# Editing a minibinder against the methanogen homoaconitase small subunit

The target is the small subunit of homoaconitase from a methanogen, and the sequence shown may be one domain of it.

Target sequence: MKLKGKAHVFSDDVDTDAIIPGAYLRTTDVYELASHCMAGIDENFPKKVNLGDFIVAGENFGCGSSREQAPISIKYLGISAIIAESFARIFYRNSINLGVIPIECKNISKHVKTGDLIELDLENKKIILKDIVLECTVPTGKAKEIIDLGGLINYAKAQMG

The site is mostly helical. One side holds target Glu68, Ile72 and Tyr76, with Ser66 in a nearby loop. Another is a largely nonpolar stretch from target Leu152 to Met160, and a third surrounds target Arg93 and Asn97. The 63-residue binder meets them with its second and third helices and adjoining loops.

Starting binder: MTDYERAMRTIRYVHKKGLIRSEMKRQLFKYAEETKDYKRTIILAKLVVALAKELGLGPFKDN

Predicted structure:
């Protein structure tokens, strides 16, 4: 499966406060959370995103607290996948459980700027850019099955028949 | 206690114990509302907890 969209590039150490500031944690409306995605860095990010675009980041994306609202805001904004040099461990697992695709790609920040078109080939584990193809790490095994079904609830529903 | 009440109690209990997080709780409530199948809702809630444990996920806390 191939996903296509534009890159929105961020730095190393984008923490959960950057993704969804504490001021917004009391809301339960997932679309209201999405409207404040990345508000710790760029209040206008949700207005810049088209459905299927990518977040691109450096090391330790999602570090800090384990707030579930961070991957929720990304999911309901319509981001296709997060491509980062590395992820905080708990954020990575929360993303999979929610059906948000976490892709590891070393040196991605060196090759991509905001506005670039990305083609993500999940089957072949490639990130296809204008001038280069990069290898990436895609979740495998049960984690891949959960992502393919859109999250842990959908996976469990499928197990029930 | 009705099947509806049992389902709601089950969902709230597994969330209170940190076995699921708020978004999973929301999706389970939505499943119950849409299907009106409260016995299957209980089965689904328990299966979600079991799968989360199998995947090595620890107790969850909302922050």
């Amino acid at each position: 499966m191939k996903l296509k969209g534009k890159a929105h590039v961020f730095s190393d150490d984008v923490d959960t406060d950057a993704i969804i500031p504490g001021a917004y944690l009391r809301t339960t409306d997932v679309y209201e959370l999405a409207s404040h995605c990345m508000a710790g860095i760029d209040e206008n990010f949700p207005k810049k995103v088209n459905l299927g675009d990518f977040i691109v980041a450096g090391e330790n994306f999602g570090c800090g607290s384990s707030r579930e609202q961070a991957p929720i805001s990304i999911k309901y904004l319509g981001i296709s996948a997060i491509i980062a040099e590395s992820f905080a461990r708990i954020f990575y697992r929360n993303s999979i459980n929610l059906g948000v695709i976490p892709i590891e790609c070393k040196n991605i920040s060196k090759h991509v700027k905001t506005g670039d078109l990305i083609e993500l080939d999940l089957e072949n584990k490639k990130i296809i850019l204008k001038d280069i193809v990069l290898e990436c790490t895609v979740p495998t095994g049960k984690a891949k099955e959960i992502i393919d079904l859109g999250g842990l609830i959908n996976y469990a529903k499928a197990q029930m028949g | 206690m009705t099947d509806y009440e049992r389902a709601m109690r089950t969902i709230r209990y597994v969330h209170k114990k940190g076995l699921i997080r708020s978004e999973m709780k929301r999706q389970l409530f939505k499943y119950a509302e849409e299907t009106k199948d409260y016995k299957r809702t209980i089965i689904l809630a328990k299966l979600v907890v079991a799968l989360a444990k199998e995947l090595g996920l620890g107790p969850f806390k909302d922050n």

All structures and binding outcomes here come from computer models, and none is measured. Each variant is compared with its parent, the best design up to that point. Edits always refer to the binder.

## E23Q/L44K

Binder Glu23 lies against target Ile72, Tyr76 and Leu98 and hydrogen-bonds to Tyr76 and, through its backbone, Glu68. Binder Leu44 rests on target Ala156, Lys157 and Met160.

Predicted binding, given E23Q/L44K, drops sharply, and the parent stays. The model cannot place this variant reliably. A charged lysine in a greasy contact is a plausible cause, but the two edits cannot be separated here.

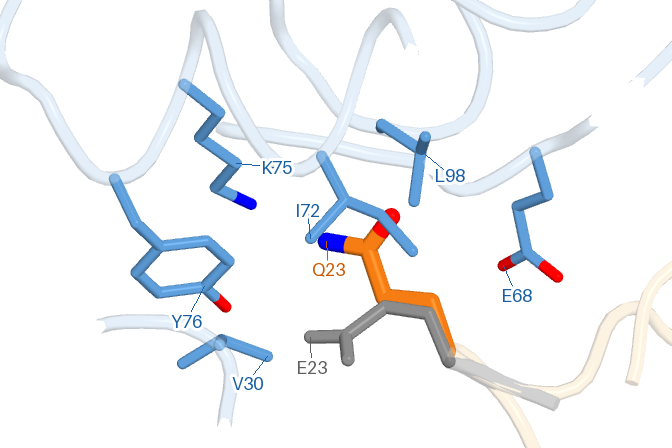
E23Q, with the variant laid onto the parent's pose near target Glu68, Ile72 and Tyr76; close-ups show the old side chain gray, the new one orange and target residues blue. Each close-up shows one of several predicted models, with close polar atoms joined by dashes; only those that persist from model to model count as bonds in the text.

## E23Y

Binder Glu23 holds a negative charge beside target Ile72 and Leu98 and close to the acidic Glu68.

If we introduce E23Y, what we see is tighter predicted binding, and this variant becomes the parent. Tyr23 keeps both hydrogen bonds and packs against target Glu68, Ile72 and Leu98. An uncharged ring probably suits these neighbors better while still offering a polar tip.

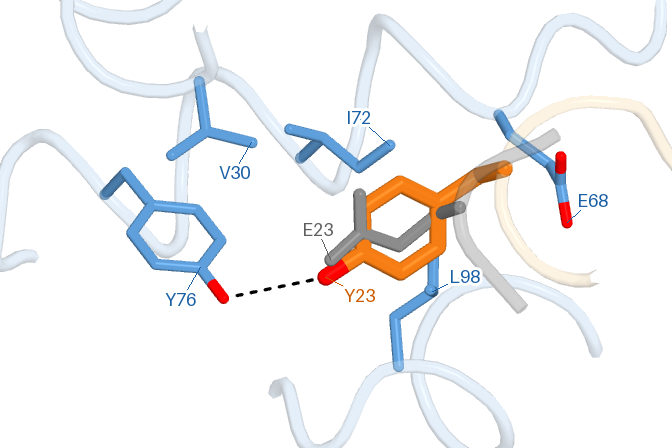
E23Y beside target Glu68, Ile72, Tyr76 and Leu98.

## M24L/F60Y

Binder Met24 reaches target Asn97, Leu152 and Ile153, while Phe60, in the binder's tail, leans on target Asn94.

M24L/F60Y appears to impair predicted binding, so neither edit is kept. Leu24 retains only target Ile153, and Tyr60 shifts to target Ile90. Leucine may lack methionine's reach, though either edit could be responsible.

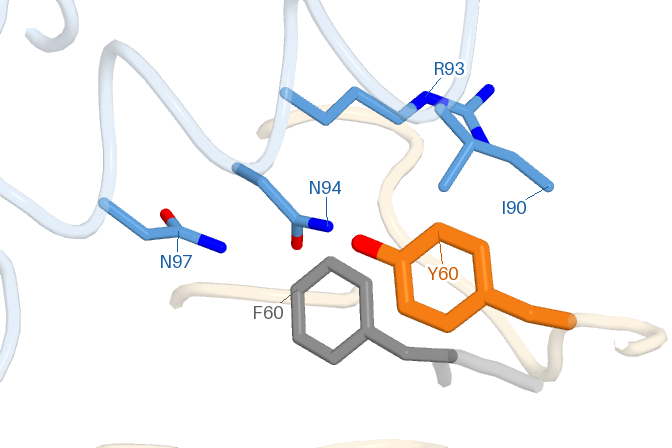
F60Y near target Ile90, Arg93 and Asn94.

## R21Q

Binder Arg21, just before the second helix, hydrogen-bonds to the side chain and backbone of target Ser66 and lies against Glu68.

Provided R21Q is present, the binder's hold is predicted to tighten, and the edit joins the parent. Gln21 keeps the backbone bond to target Ser66 and the packing on Glu68, and binder Leu28 regains a contact with target Ile153. A positive charge seems unnecessary here, although the contacts do not fully explain the gain.

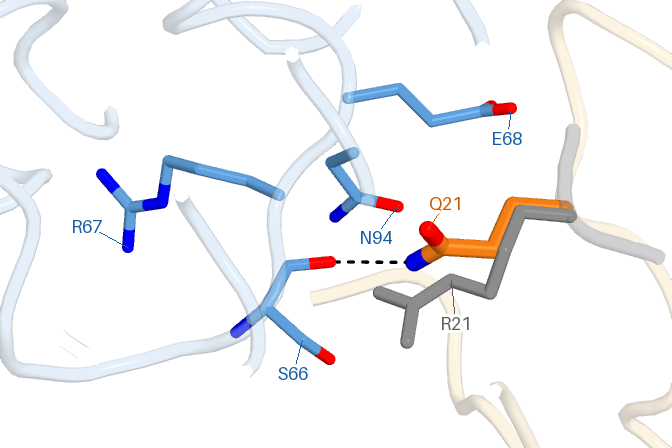
R21Q among target Ser66, Arg67, Glu68 and Asn94.

## R26M/L55W

Binder Arg26 touches target Thr28, and Leu55, at the end of the binder's third helix, touches target Ile146.

Predicted binding, given R26M/L55W, stays about level, and the parent is retained. Met26 still meets target Thr28, while Trp55 spans target Lys142 and Ile146. Both positions may be exposed enough to tolerate change, unless the effects cancel.

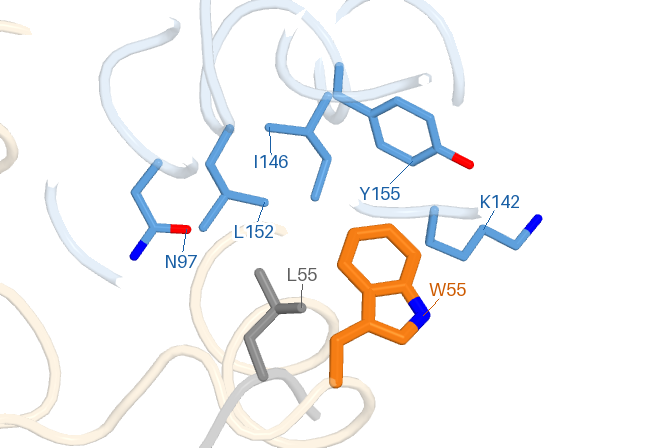
L55W near target Lys142 and Ile146.

## I43K/A52L

Binder Ile43 sits against target Met160, and the small binder Ala52 only grazes target Leu152.

If we introduce I43K/A52L, the models show tighter binding, and both edits are carried forward. Leu52 now packs against target Leu152, while Lys43 hardly reaches Met160. Binder Phe60 also gains a backbone hydrogen bond to target Arg93. Filling space beside a nonpolar residue is an appealing explanation, but the gain belongs to the pair.

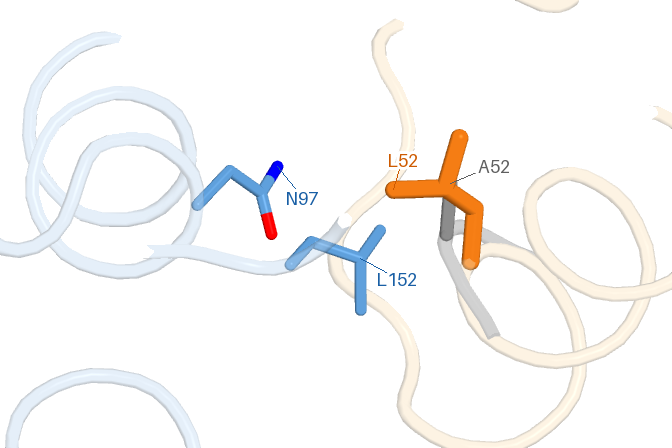
A52L beside target Asn97 and Leu152.

## Q21N/L47I

Binder Gln21 now hydrogen-bonds to target Ser66 and Asn94 and rests on Glu68. Binder Leu47 covers target Ala156 and Met160.

Q21N/L47I appears to weaken binding in the model, and the parent stands. Ile47 keeps the same partners, but Asn21 loses both hydrogen bonds, and binder Met24 loses its backbone bond to target Glu68. Asparagine, one carbon shorter than glutamine, may not reach far enough, though isoleucine's shape could also contribute.

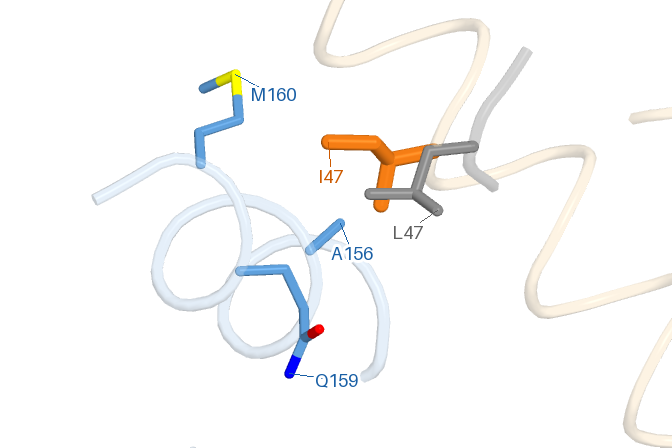
L47I facing target Ala156, Gln159 and Met160.

## P59K/F60M

In the binder's tail, Pro59 brushes target Ile90, and the backbone of Phe60 hydrogen-bonds to target Arg93.

With P59K/F60M present, the binder's hold is expected to loosen, so both edits are dropped. Neither new residue keeps a lasting contact, and binder Ser22 and Met24 lose their backbone bonds to target Glu68. Removing proline's rigid ring may make the tail more mobile, but that edit is not tested alone.

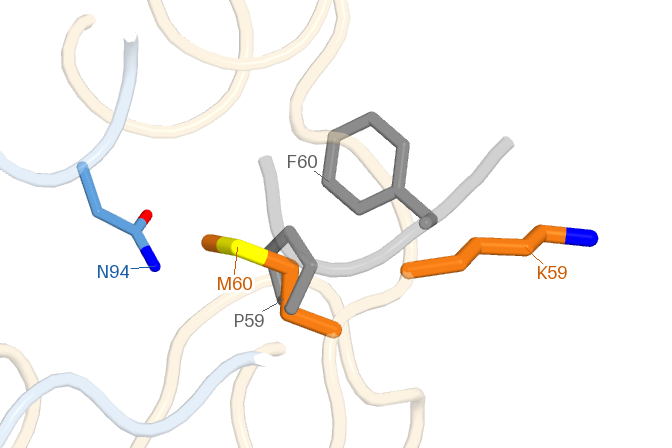
P59K/F60M near target Asn94, with the parent laid onto the new pose.

## L55I

In the current parent, binder Leu55 lies against target Lys142.

Computed binding, given L55I, falls, and leucine stays. Ile55 leaves target Lys142 and only skims Arg93 and Asn97, while binder Leu57 loses target Ile96. Isoleucine branches at its first side-chain carbon, which may fit this helix end less well than leucine or tryptophan.

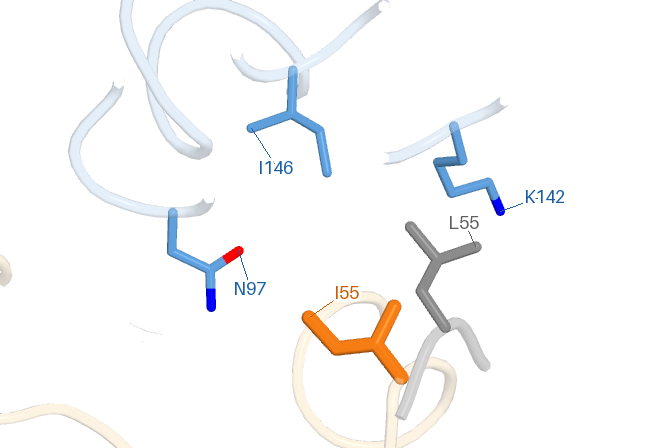
L55I near target Asn97, Lys142 and Ile146.

## L52I

Binder Leu52 makes a nonpolar contact with target Leu152.

If we introduce L52I, what we see is looser predicted binding, and the parent is unchanged. Ile52 still touches target Leu152, but binder Leu57 loses its packing on target Arg93 and Ile96, and binder Met24 its bond to target Glu68. The two side chains are isomers, so shape probably matters, perhaps by shifting how the helix sits.

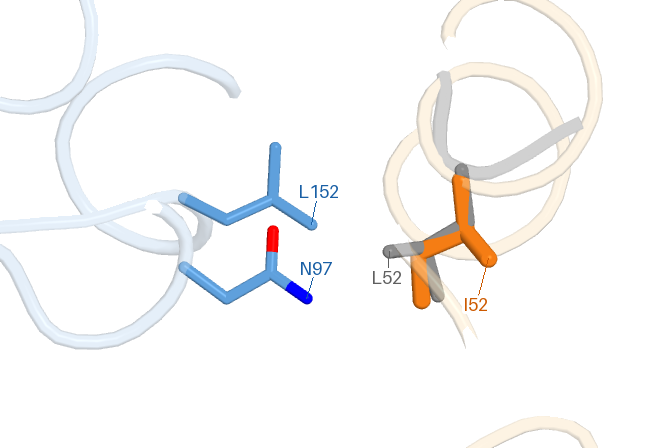
L52I beside target Asn97 and Leu152.

## L55M

This edit returns to binder Leu55 and its contact with target Lys142.

L55M appears to have little effect on predicted binding and is not adopted. Met55 turns to target Arg93 and Asn97 and bonds to Arg93 through its backbone, while binder Gly56 loses its own bond to that arginine. A flexible chain seems to trade one set of contacts for another. Like leucine and tryptophan, it has no branch next to the backbone.

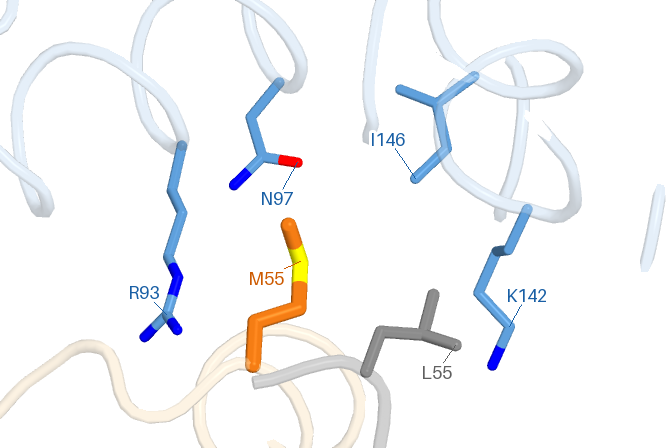
L55M among target Arg93, Asn97, Lys142 and Ile146.

## M24D

Binder Met24 packs against target Leu152 and Ile153, and its backbone hydrogen-bonds to target Glu68.

Provided M24D is present, the modelled hold loosens, and methionine is retained. Asp24 scarcely reaches target Ile153, and the backbone bonds from binder positions 22 and 24 to target Glu68 disappear. A short, acidic side chain probably both leaves the nonpolar patch uncovered and repels the glutamate.

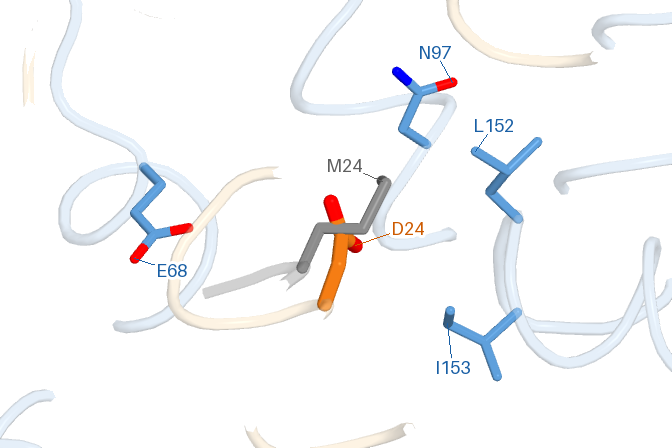
M24D near target Glu68, Leu152 and Ile153.

## L44K/L52I

Binder Leu44 covers target Ala156, Lys157 and Met160, and binder Leu52 meets target Leu152.

Predicted binding, given L44K/L52I, drops steeply, and the variant is discarded. No reliable bound arrangement emerges. L52I alone costs less, and both variants containing L44K lose their pose, which points to the lysine. It would probably bury a charge in a nonpolar contact, next to the like-charged target Lys157.

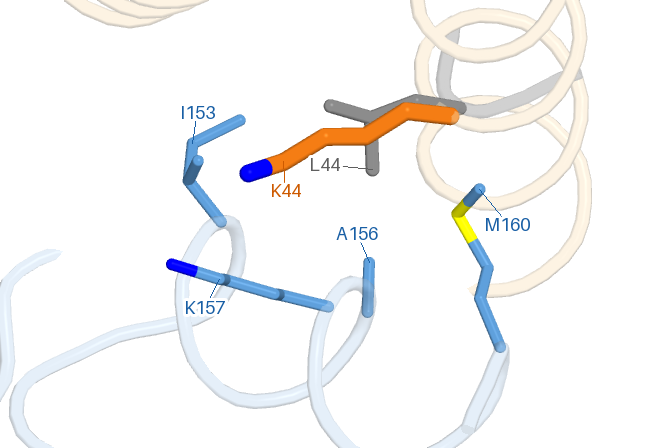
L44K near target Ala156, Lys157 and Met160.

## S22N

Binder Ser22 opens the second helix and hydrogen-bonds to target Glu68 through its backbone.

If we introduce S22N, predicted binding holds roughly steady, and the parent stays. Asn22 makes the same bond. Because the backbone supplies it, exchanging one small polar side chain for another probably changes little.

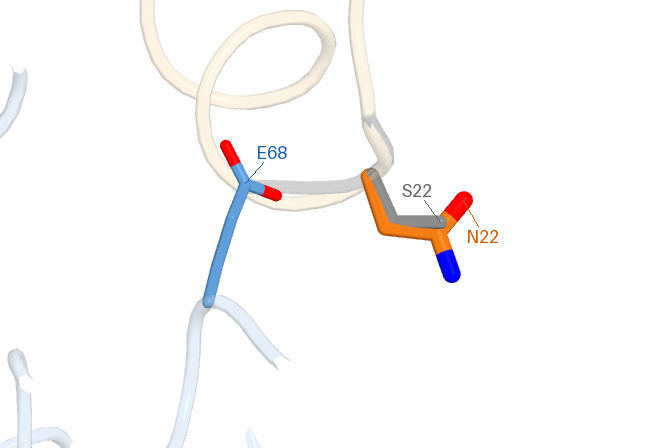
S22N beside target Glu68.

## F60K

Binder Phe60 engages target Arg93 through a backbone hydrogen bond.

F60K appears to leave computed binding about the same and is not carried forward. Lys60 preserves the bond, so the aromatic ring seems dispensable in this parent. That casts more suspicion on P59K in the P59K/F60M pair, although methionine need not behave like lysine.

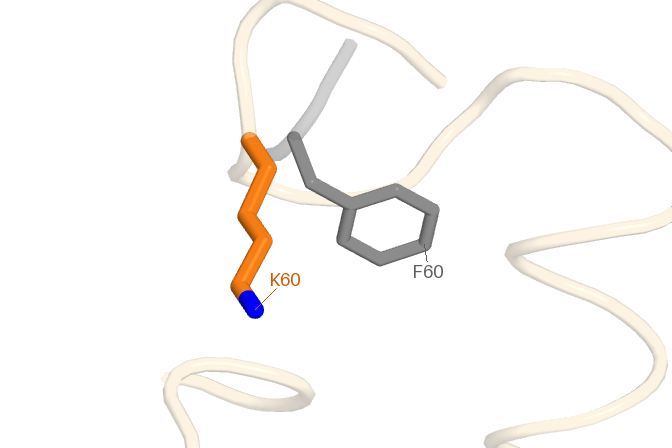
F60K, with no target residue close enough to be drawn.

## Q27P

Binder Gln27, within the second helix, rests against target Ile153.

With Q27P present, the binder's hold is predicted to loosen greatly, and the edit is rejected. Pro27 still touches target Ile153, but binder Gln21 loses its bond to target Ser66, and binder Met24 loses its contacts with target Glu68 and Leu152. Proline has no backbone NH to sustain a helix, so it likely distorts the segment that positions these residues.

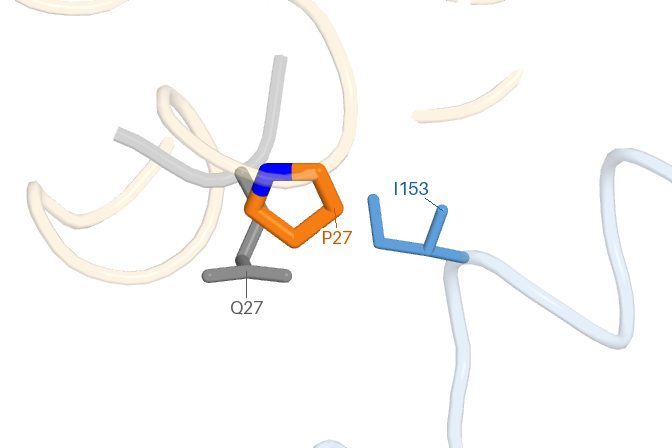
Q27P beside target Ile153.

## Y23M/L47W

Binder Tyr23 packs against target Glu68, Ile72 and Leu98, and binder Leu47 against target Ala156 and Met160.

Modelled binding, given Y23M/L47W, drops sharply, and the parent is kept. Met23 loses target Leu98, while Trp47 adds target Gln159. Binder Met24 and Gly58 lose backbone bonds to target Glu68 and Arg93, respectively. Losing the ring at 23, crowding at 47, or both may unseat the binder.

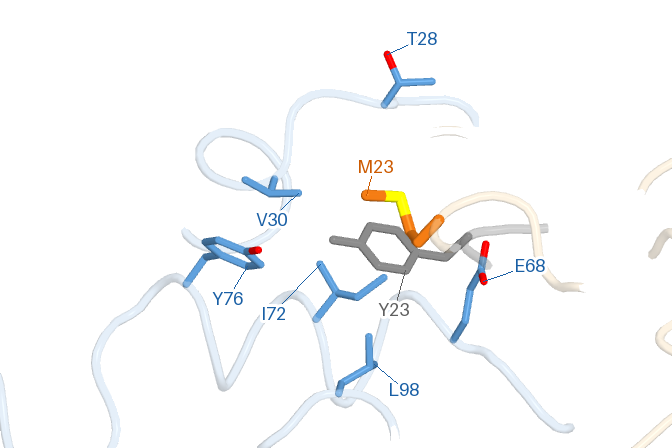
Y23M near target Glu68, Ile72, Tyr76 and Leu98.

## What this target wants from a binder

The best design carries R21Q/E23Y/I43K/A52L. It is predicted to bind far better than the start, and its interface is modelled with confidence.

Final binder: MTDYERAMRTIRYVHKKGLIQSYMKRQLFKYAEETKDYKRTIKLAKLVVALLKELGLGPFKDN

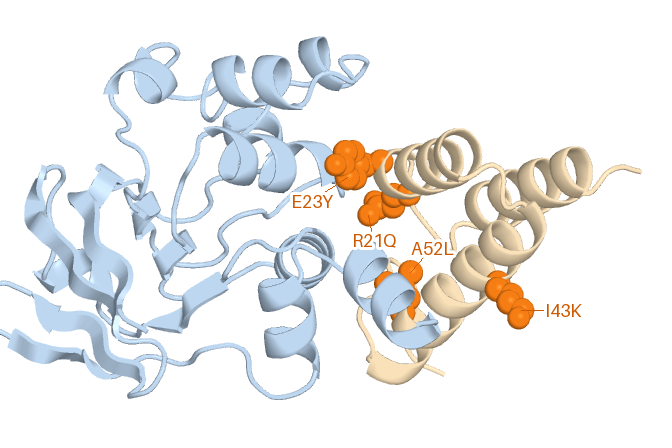
The final complex, with the target pale blue, the binder pale orange and side chains that differ from the start as orange spheres.

Around target Glu68, the predictions favor an intact helix start whose backbone at binder positions 22 to 24 hydrogen-bonds to the glutamate. They favor glutamine at 21, reaching target Ser66 and Asn94, and tyrosine at 23, against target Ile72 and Leu98. Methionine at 24 extends to target Leu152 and Ile153.

Along target Leu152 to Met160, the favored design presents leucines at binder positions 44, 47, 51 and 52, though 51 is never varied and the evidence at 47 comes only from paired edits. The binder's tail holds target Arg93 through backbone bonds at 56, 58 and 60, with Leu57 against target Ile96 and Asp62 forming salt bridges to target Arg89 and Arg93. Binder positions 22 and 60 tolerate some change, and 55 accepts methionine.

The predictions argue against aspartate at binder position 24, proline at 27, isoleucine at 52 or 55 and, very likely, lysine at 44. A substitution can keep its own contact and still disturb others, so it pays to check the whole interface after every edit.